User: The target is an SRPBCC domain-containing protein from Bacteroidota: MKTSTITIEILAPIQAVWKALSTTEGMKAWLDWLKVETDWLQNSPVVFTCFDKKGEILEYKGEKMIFKGIIESKMENKEITFDYPEQLAGIIKERYTLNEINAGATSVSFTQTCTDEKAQSQEEDQKQLMEMLKTKLEEK

The starting design is an 83-residue minibinder: MSEREKERREALEELSDFFWDNVSEFLEEGDEEEAESFRDEMEEKIEEYLKEHGLEKISDGYALLRQMKIFLNRIVQFIRSLN

Structure prediction before any mutation:
Amino acid sequence: MKTSTITIEILAPIQAVWKALSTTEGMKAWLDWLKVETDWLQNSPVVFTCFDKKGEILEYKGEKMIFKGIIESKMENKEITFDYPEQLAGIIKERYTLNEINAGATSVSFTQTCTDEKAQSQEEDQKQLMEMLKTKLEEK
Amino acid sequence: MSEREKERREALEELSDFFWDNVSEFLEEGDEEEAESFRDEMEEKIEEYLKEHGLEKISDGYALLRQMKIFLNRIVQFIRSLN
């Protein structure tokens, strides 16, 4: 089991960064193949479903790409943590921690715990995710 | 929309269609042992396409490449998790 943290600066207000990480529409804006179904409350289940371009659920050999987690903690404009007791493709836990740099800039720390098998690509995968978040929040 | 912007948008849309067609085909017919090579080959083809069209340094092309890499990695990890 491996834990890795990536920290980036996003040139966006903390409320916009928070919305992208804590709402269904916000998550879809930077991961457009992903649907997040939850009431967004702490200790509530969350379901992630992956869709193709035609709007069909992706599946491989009869297994649908549907992943279940729990919102372990949620602190407005500060932190959201997802726990994956059945593992999300080798991912066990993900935490996003926000710190305001100024009115137009936010620091995001992304901490991920994964299986040893996923660990080889973990840091690169985290970098790709955070750069995608940054790209989408900094464009119009 | 300028003619240049229209050409850029069309090129990115063609790449997206190519990407999803290949992903669909792999998910229907591909062996799990080939998942990592499929990802690596797709990433290479996407990068070459963007370079050939002068899009690899443009915000839209960069964002599309990154989205596709994230998605491909998620597919590989999902397939591994089924074992």
């Amino acid at each position: 089991m491996k834990t890795s943290t990536i920290t980036i600066e996003i040139l966006a207000p903390i409320q916009a960064v928070w919305k992208a990480l804590s709402t269904t529409e916000g998550m879809k804006a930077w991961l457009d193949w992903l649907k997040v179904e939850t009431d967004w409350l702490q200790n509530s289940p969350v379901v992630f479903t992956c869709f193709d371009k035609k709007g069909e659920i992706l599946e491989y050999k009869g297994e649908k790409m549907i992943f279940k987690g729990i919102i372990e903690s949620k602190m407005e404009n500060k932190e959201i943590t997802f726990d994956y007791p059945e593992q999300l493709a080798g991912i066990i836990k993900e935490r996003y921690t926000l710190n305001e740099i100024n009115a137009g800039a936010t620091s995001v720390s992304f901490t991920q715990t994964c299986t040893d098998e996923k660990a080889q690509s973990q840091e690169e995968d985290q970098k790709q995710l955070m750069e995608m978040l940054k790209t989408k929040l900094e464009e119009k | 929309m300028s003619e240049r912007e229209k050409e850029r948008r069309e090129a990115l849309e063609e790449l997206s269609d190519f990407f999803w067609d290949n992903v669909s085909e792999f998910l229907e017919e591909g062996d799990e042992e080939e998942a990592e090579s499929f990802r690596d080959e797709m990433e290479e083809k996407i990068e070459e396409y963007l370079k050939e069209h002068g899009l690899e340094k443009i915000s839209d092309g960069y964002a599309l490449l990154r989205q596709m890499k994230i998605f491909l990695n998620r597919i590989v990890q999902f397939i591994r998790s089924l074992n």

Where do they meet?

Advisor: Mainly along the binder's third helix, which lies against the target's loop residues Trp33, Leu58, Tyr60 and Met65, strand residue Phe67, and helical stretch from Asp125 to Met132. The binder's first helix reaches target Lys53. All structures and binding effects here are computed, not measured.

User: Which binds more tightly, the Arg66→Tyr mutant or its parent, the best design so far?

Advisor: The parent, by prediction. In helix three, Arg66 hydrogen-bonds to target Gln128 and rests against Glu131 and Met132. Tyrosine keeps the latter two contacts but loses the hydrogen bond, a likely cost.

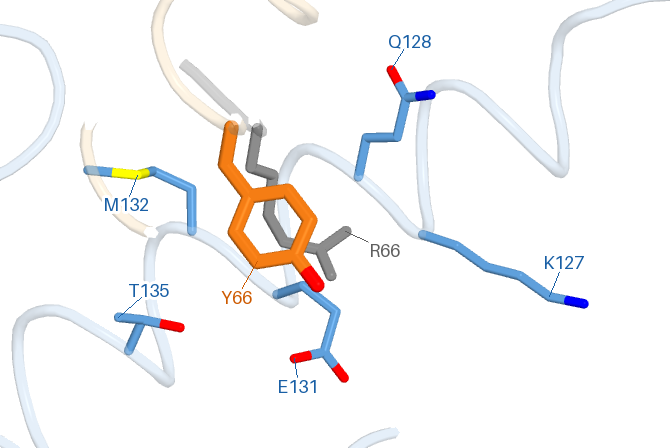
Arg66→Tyr near target Gln128, Glu131 and Met132, with the old side chain gray, the new orange and target residues blue. Here and below, any dashes link polar atoms that lie close in one sampled model; a bond that most other predictions lack is treated as absent in the text.

User: What is the verdict on Phe71→Trp/Arg80→Glu?

Advisor: Neither help nor hindrance is predicted. Phe71 touches target Trp33 and Leu58, whereas the bulkier tryptophan touches only Trp33. Arg80 merely grazes target Glu117, and glutamate finds no lasting partner.

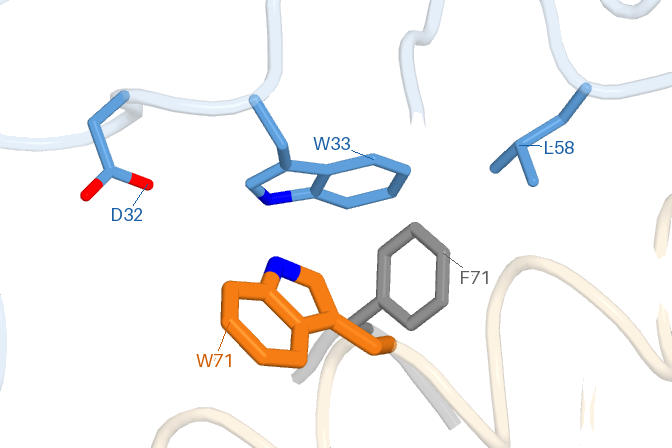
Phe71→Trp beside target Trp33 and Leu58.

User: How does Gln77→Glu change binding?

Advisor: It leaves predicted binding about as is. Gln77, in helix three, contacts target Ala89 and Lys118 and hydrogen-bonds to Asp125. Glutamate keeps only Ala89 and puts a negative charge near Asp125, so the contacts don't explain the tolerance.

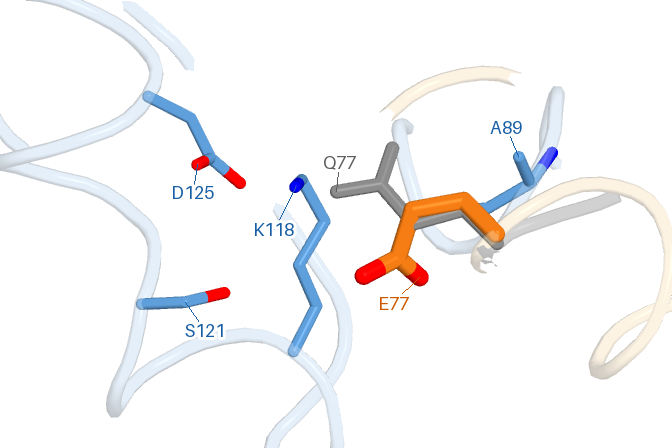
Gln77→Glu among target Ala89, Lys118 and Asp125.

User: Does Arg66→Asp hurt?

Advisor: Yes, predicted binding weakens. Aspartate loses the hydrogen bond to target Gln128 and hardly reaches Glu131 or Met132. Together with the tyrosine result, this suggests a need for arginine's reach and positively charged, hydrogen-bonding tip.

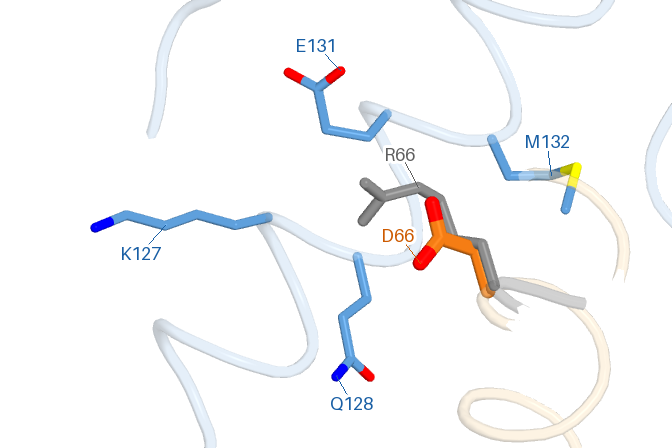
Arg66→Asp near target Gln128, Glu131 and Met132.

User: Which binds better, Gln77→Asn or the parent?

Advisor: The mutant is predicted to, and it becomes the parent. Asparagine keeps target Ala89, Lys118 and the Asp125 hydrogen bond. Binder Ser81 now meets target Ala89, while binder Phe78 leaves target Lys64. The shorter amide may fit the same partners more snugly.

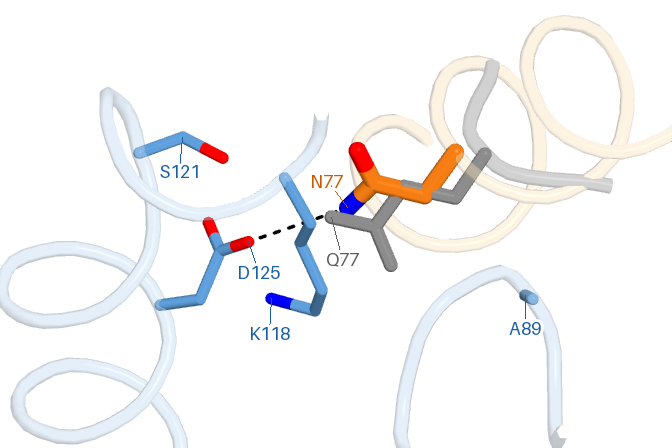
Gln77→Asn among target Ala89, Lys118 and Asp125.

User: Is Phe78→Glu/Ser81→Gly a help or a hindrance?

Advisor: A large predicted hindrance. Late in helix three, Phe78 lies against target Tyr60, Glu63, Met65 and Phe67. Of these, glutamate keeps only Phe67, though it hydrogen-bonds to the target's Ala89 backbone. Glycine loses serine's contact with Ala89. A charge probably suits this largely nonpolar patch poorly, but either substitution could contribute.

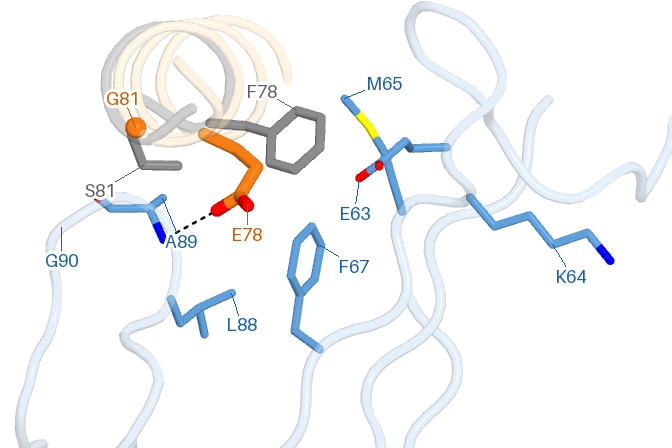
Phe78→Glu/Ser81→Gly near target Met65, Phe67 and Ala89.

User: What does Tyr62→Phe do?

Advisor: It erodes predicted binding. Tyr62, early in helix three, only brushes target Thr135, and phenylalanine makes no stable contact. Binder Gln67 also loses its hydrogen bonds to target Trp33 and the Trp30 backbone, but a mutant with unchanged predicted binding loses those too, so the cause is unclear.

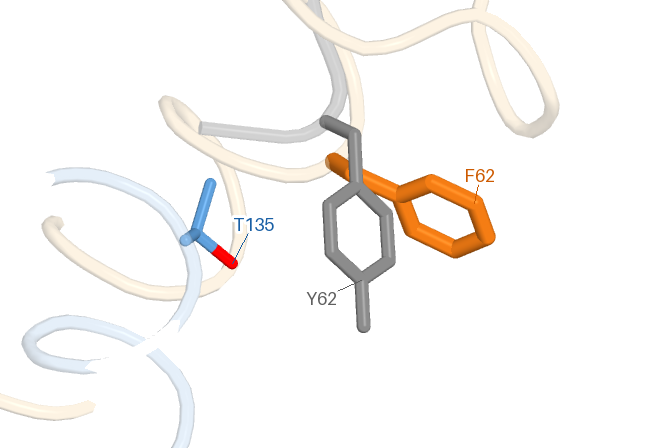
Tyr62→Phe near target Thr135.

User: Does Asn73→Phe hurt binding?

Advisor: Yes, in the prediction. Asn73, midway along helix three, hydrogen-bonds to target Asp125. The ring cannot, and lies against target Ser121 and Glu124 instead. Binder Arg74 gains a salt bridge to Asp125, apparently too little compensation.

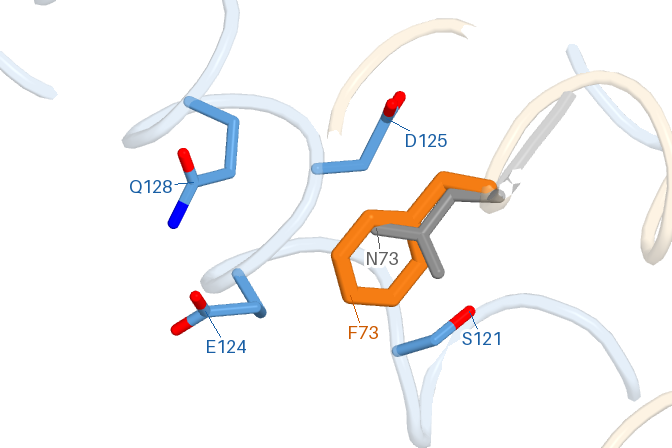
Asn73→Phe near target Ser121, Glu124 and Asp125.

User: Which binds more tightly, Phe78→Met or the parent?

Advisor: The parent, by a wide predicted margin. Methionine keeps target Met65 and Phe67 and adds Ala89, but loses Tyr60 and Glu63. Hydrophobicity alone seems insufficient; a flexible chain probably cannot cover what a flat ring does.

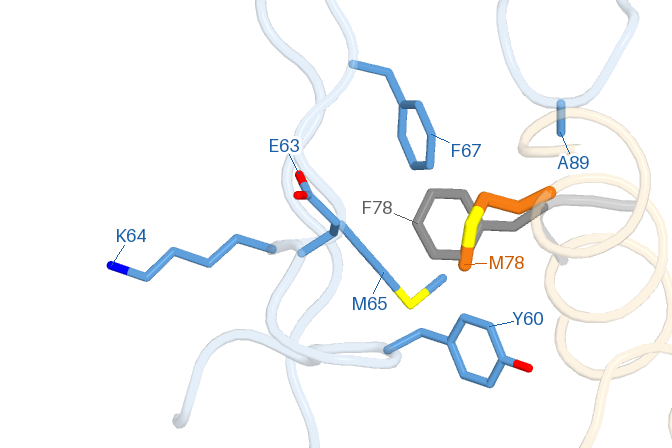
Phe78→Met among target Tyr60, Glu63, Met65 and Phe67.

User: And the verdict on Ser59→Gln?

Advisor: A predicted hindrance. At the start of helix three, serine scarcely meets target Glu139, while glutamine hydrogen-bonds to it. However, binder Ile70 loses target Trp33, and binder Gln67 trades its hydrogen bonds to target Trp30 and Trp33 for one to Asp32. The peripheral gain may come at the expense of central packing.

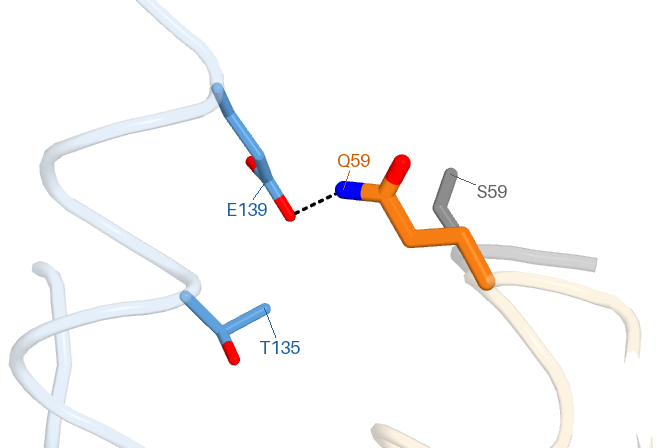
Ser59→Gln near target Thr135 and Glu139.

User: How does Phe78→His change things?

Advisor: It lowers predicted binding, though less than methionine does. Histidine keeps target Met65 and Phe67 and hydrogen-bonds to the Glu63 backbone, but loses Tyr60. A smaller, polar ring seems only a partial replacement.

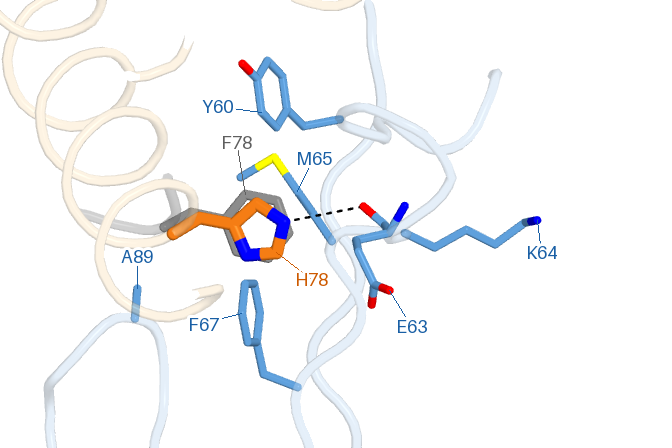
Phe78→His among target Tyr60, Glu63, Met65 and Phe67.

User: Does Gly30→Arg/Leu82→Phe hurt?

Advisor: Yes, predicted binding falls sharply. Arginine keeps the backbone hydrogen bond from the binder's loop to target Tyr60. Near the binder's C-terminus, phenylalanine keeps leucine's contact with target Glu63 and adds Tyr60. Binder Gln67 and Arg74 lose contacts with target Trp33 and Leu88, respectively, but that hardly explains so large a drop. Neither substitution can be blamed alone.

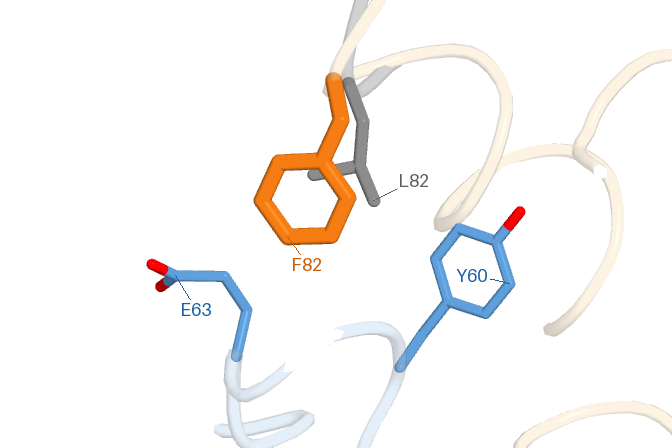
Leu82→Phe beside target Tyr60 and Glu63.

User: Which binds better, Glu32→Asp/Phe78→Trp or the parent?

Advisor: Neither; their predictions look equivalent. Tryptophan keeps phenylalanine's partners and adds target Glu59 and Lys64. In the binder's second helix, aspartate keeps the backbone hydrogen bond to target Tyr60, adds another to that residue and forms a salt bridge with Lys61. Binder Gly30 and Gln67 lose their hydrogen bonds, perhaps offsetting the gains.

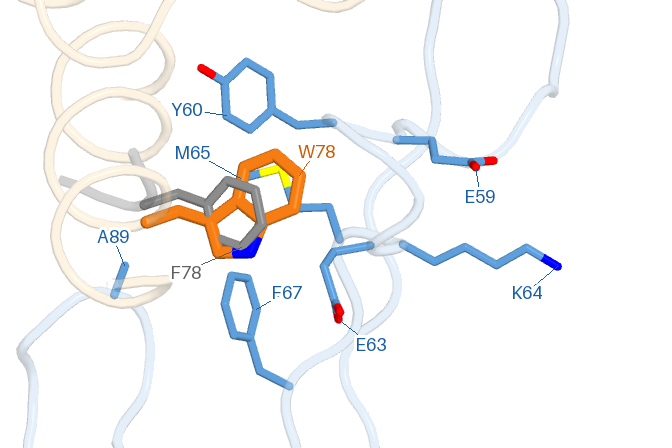
Phe78→Trp near target Glu59, Tyr60, Lys64 and Phe67.

User: Is Tyr62→Lys/Gln67→Asn a help or a hindrance?

Advisor: A predicted help, and both carry into the new parent. Lysine has no persistent target contact. Asn67, in helix three, keeps the hydrogen bond to target Trp33, swaps the one to the Trp30 backbone for one to Asp32, and leans on Met132 instead of Trp33. Binder Arg74 and Ile75 also pick up target Met65. The shorter amide may seat the helix better, but the credit cannot be divided.

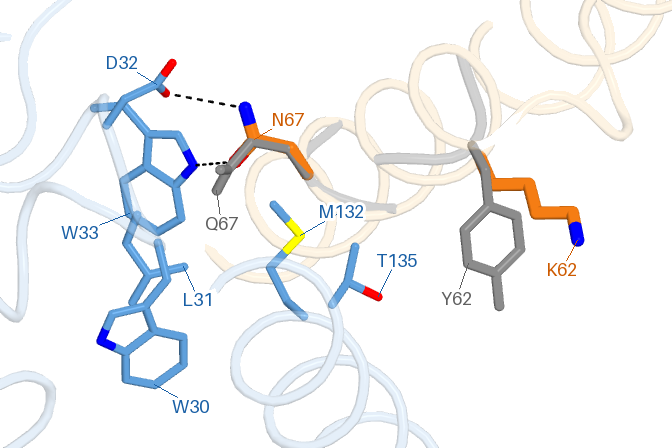
Tyr62→Lys/Gln67→Asn near target Asp32, Trp33, Met132 and Thr135.

User: What does Leu82→Ile do?

Advisor: Predicted binding stays about the same, so leucine remains. Isoleucine keeps target Glu63 and adds Tyr60, suggesting that either aliphatic shape suits this edge.

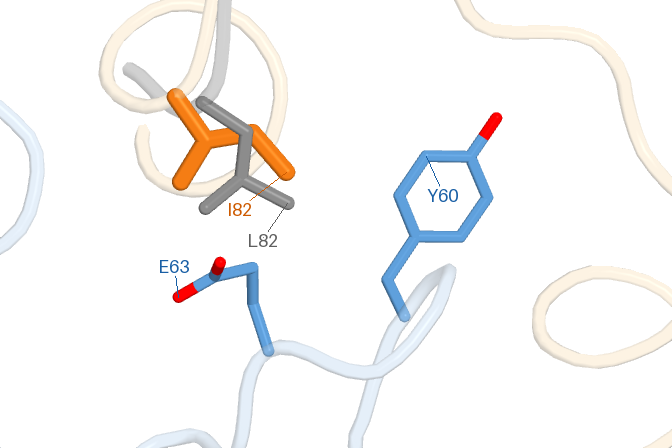
Leu82→Ile beside target Tyr60 and Glu63.

User: Does Phe71→Leu hurt?

Advisor: No, it is predicted to help, and it is kept. Leucine touches target Trp33 and Leu58 just as phenylalanine does, while binder Arg74 loses target Met65. The contacts don't explain the gain, though a smaller side chain may fit more easily.

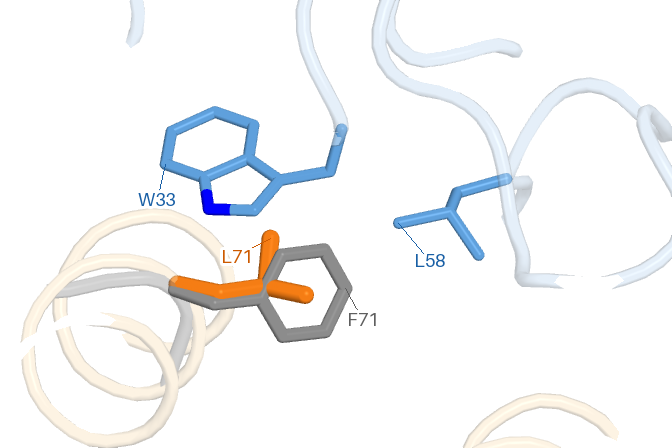
Phe71→Leu beside target Trp33 and Leu58.

User: Which design is best overall?

Advisor: The one carrying Tyr62→Lys/Gln67→Asn/Phe71→Leu/Gln77→Asn, with a confidently modelled interface and far better predicted binding than the start: MSEREKERREALEELSDFFWDNVSEFLEEGDEEEAESFRDEMEEKIEEYLKEHGLEKISDGKALLRNMKILLNRIVNFIRSLN

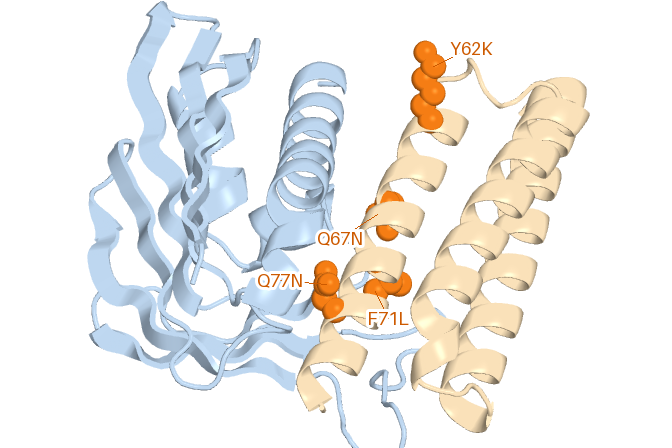
The final complex, target pale blue and binder pale orange, with side chains that differ from the start as orange spheres.

User: What does this target want from a binder?

Advisor: The predictions favor a helix combining nonpolar packing with short amides. Binder position 78 wants a large aromatic against target Met65 and Phe67: phenylalanine, or possibly tryptophan, seen only alongside another substitution. Leucine suits position 71, against target Trp33 and Leu58. Binder Arg66 hydrogen-bonds to target Gln128, and asparagines at 73 and 77 to target Asp125. Binder Asn67, favored together with Lys62, engages target Asp32 and Trp33.

Other contacts persist but are untested by substitution: binder Ile70 against target Trp33, Leu129 and Met132, and binder Asp17 and Trp20 around target Lys53.

The predictions argue against methionine or histidine at 78, tyrosine or aspartate at 66, phenylalanine at 62 or 73, and glutamine at 59, as well as the pairs Phe78→Glu/Ser81→Gly and Gly30→Arg/Leu82→Phe. They favor preserving the central packing and hydrogen bonds over adding contacts at the rim.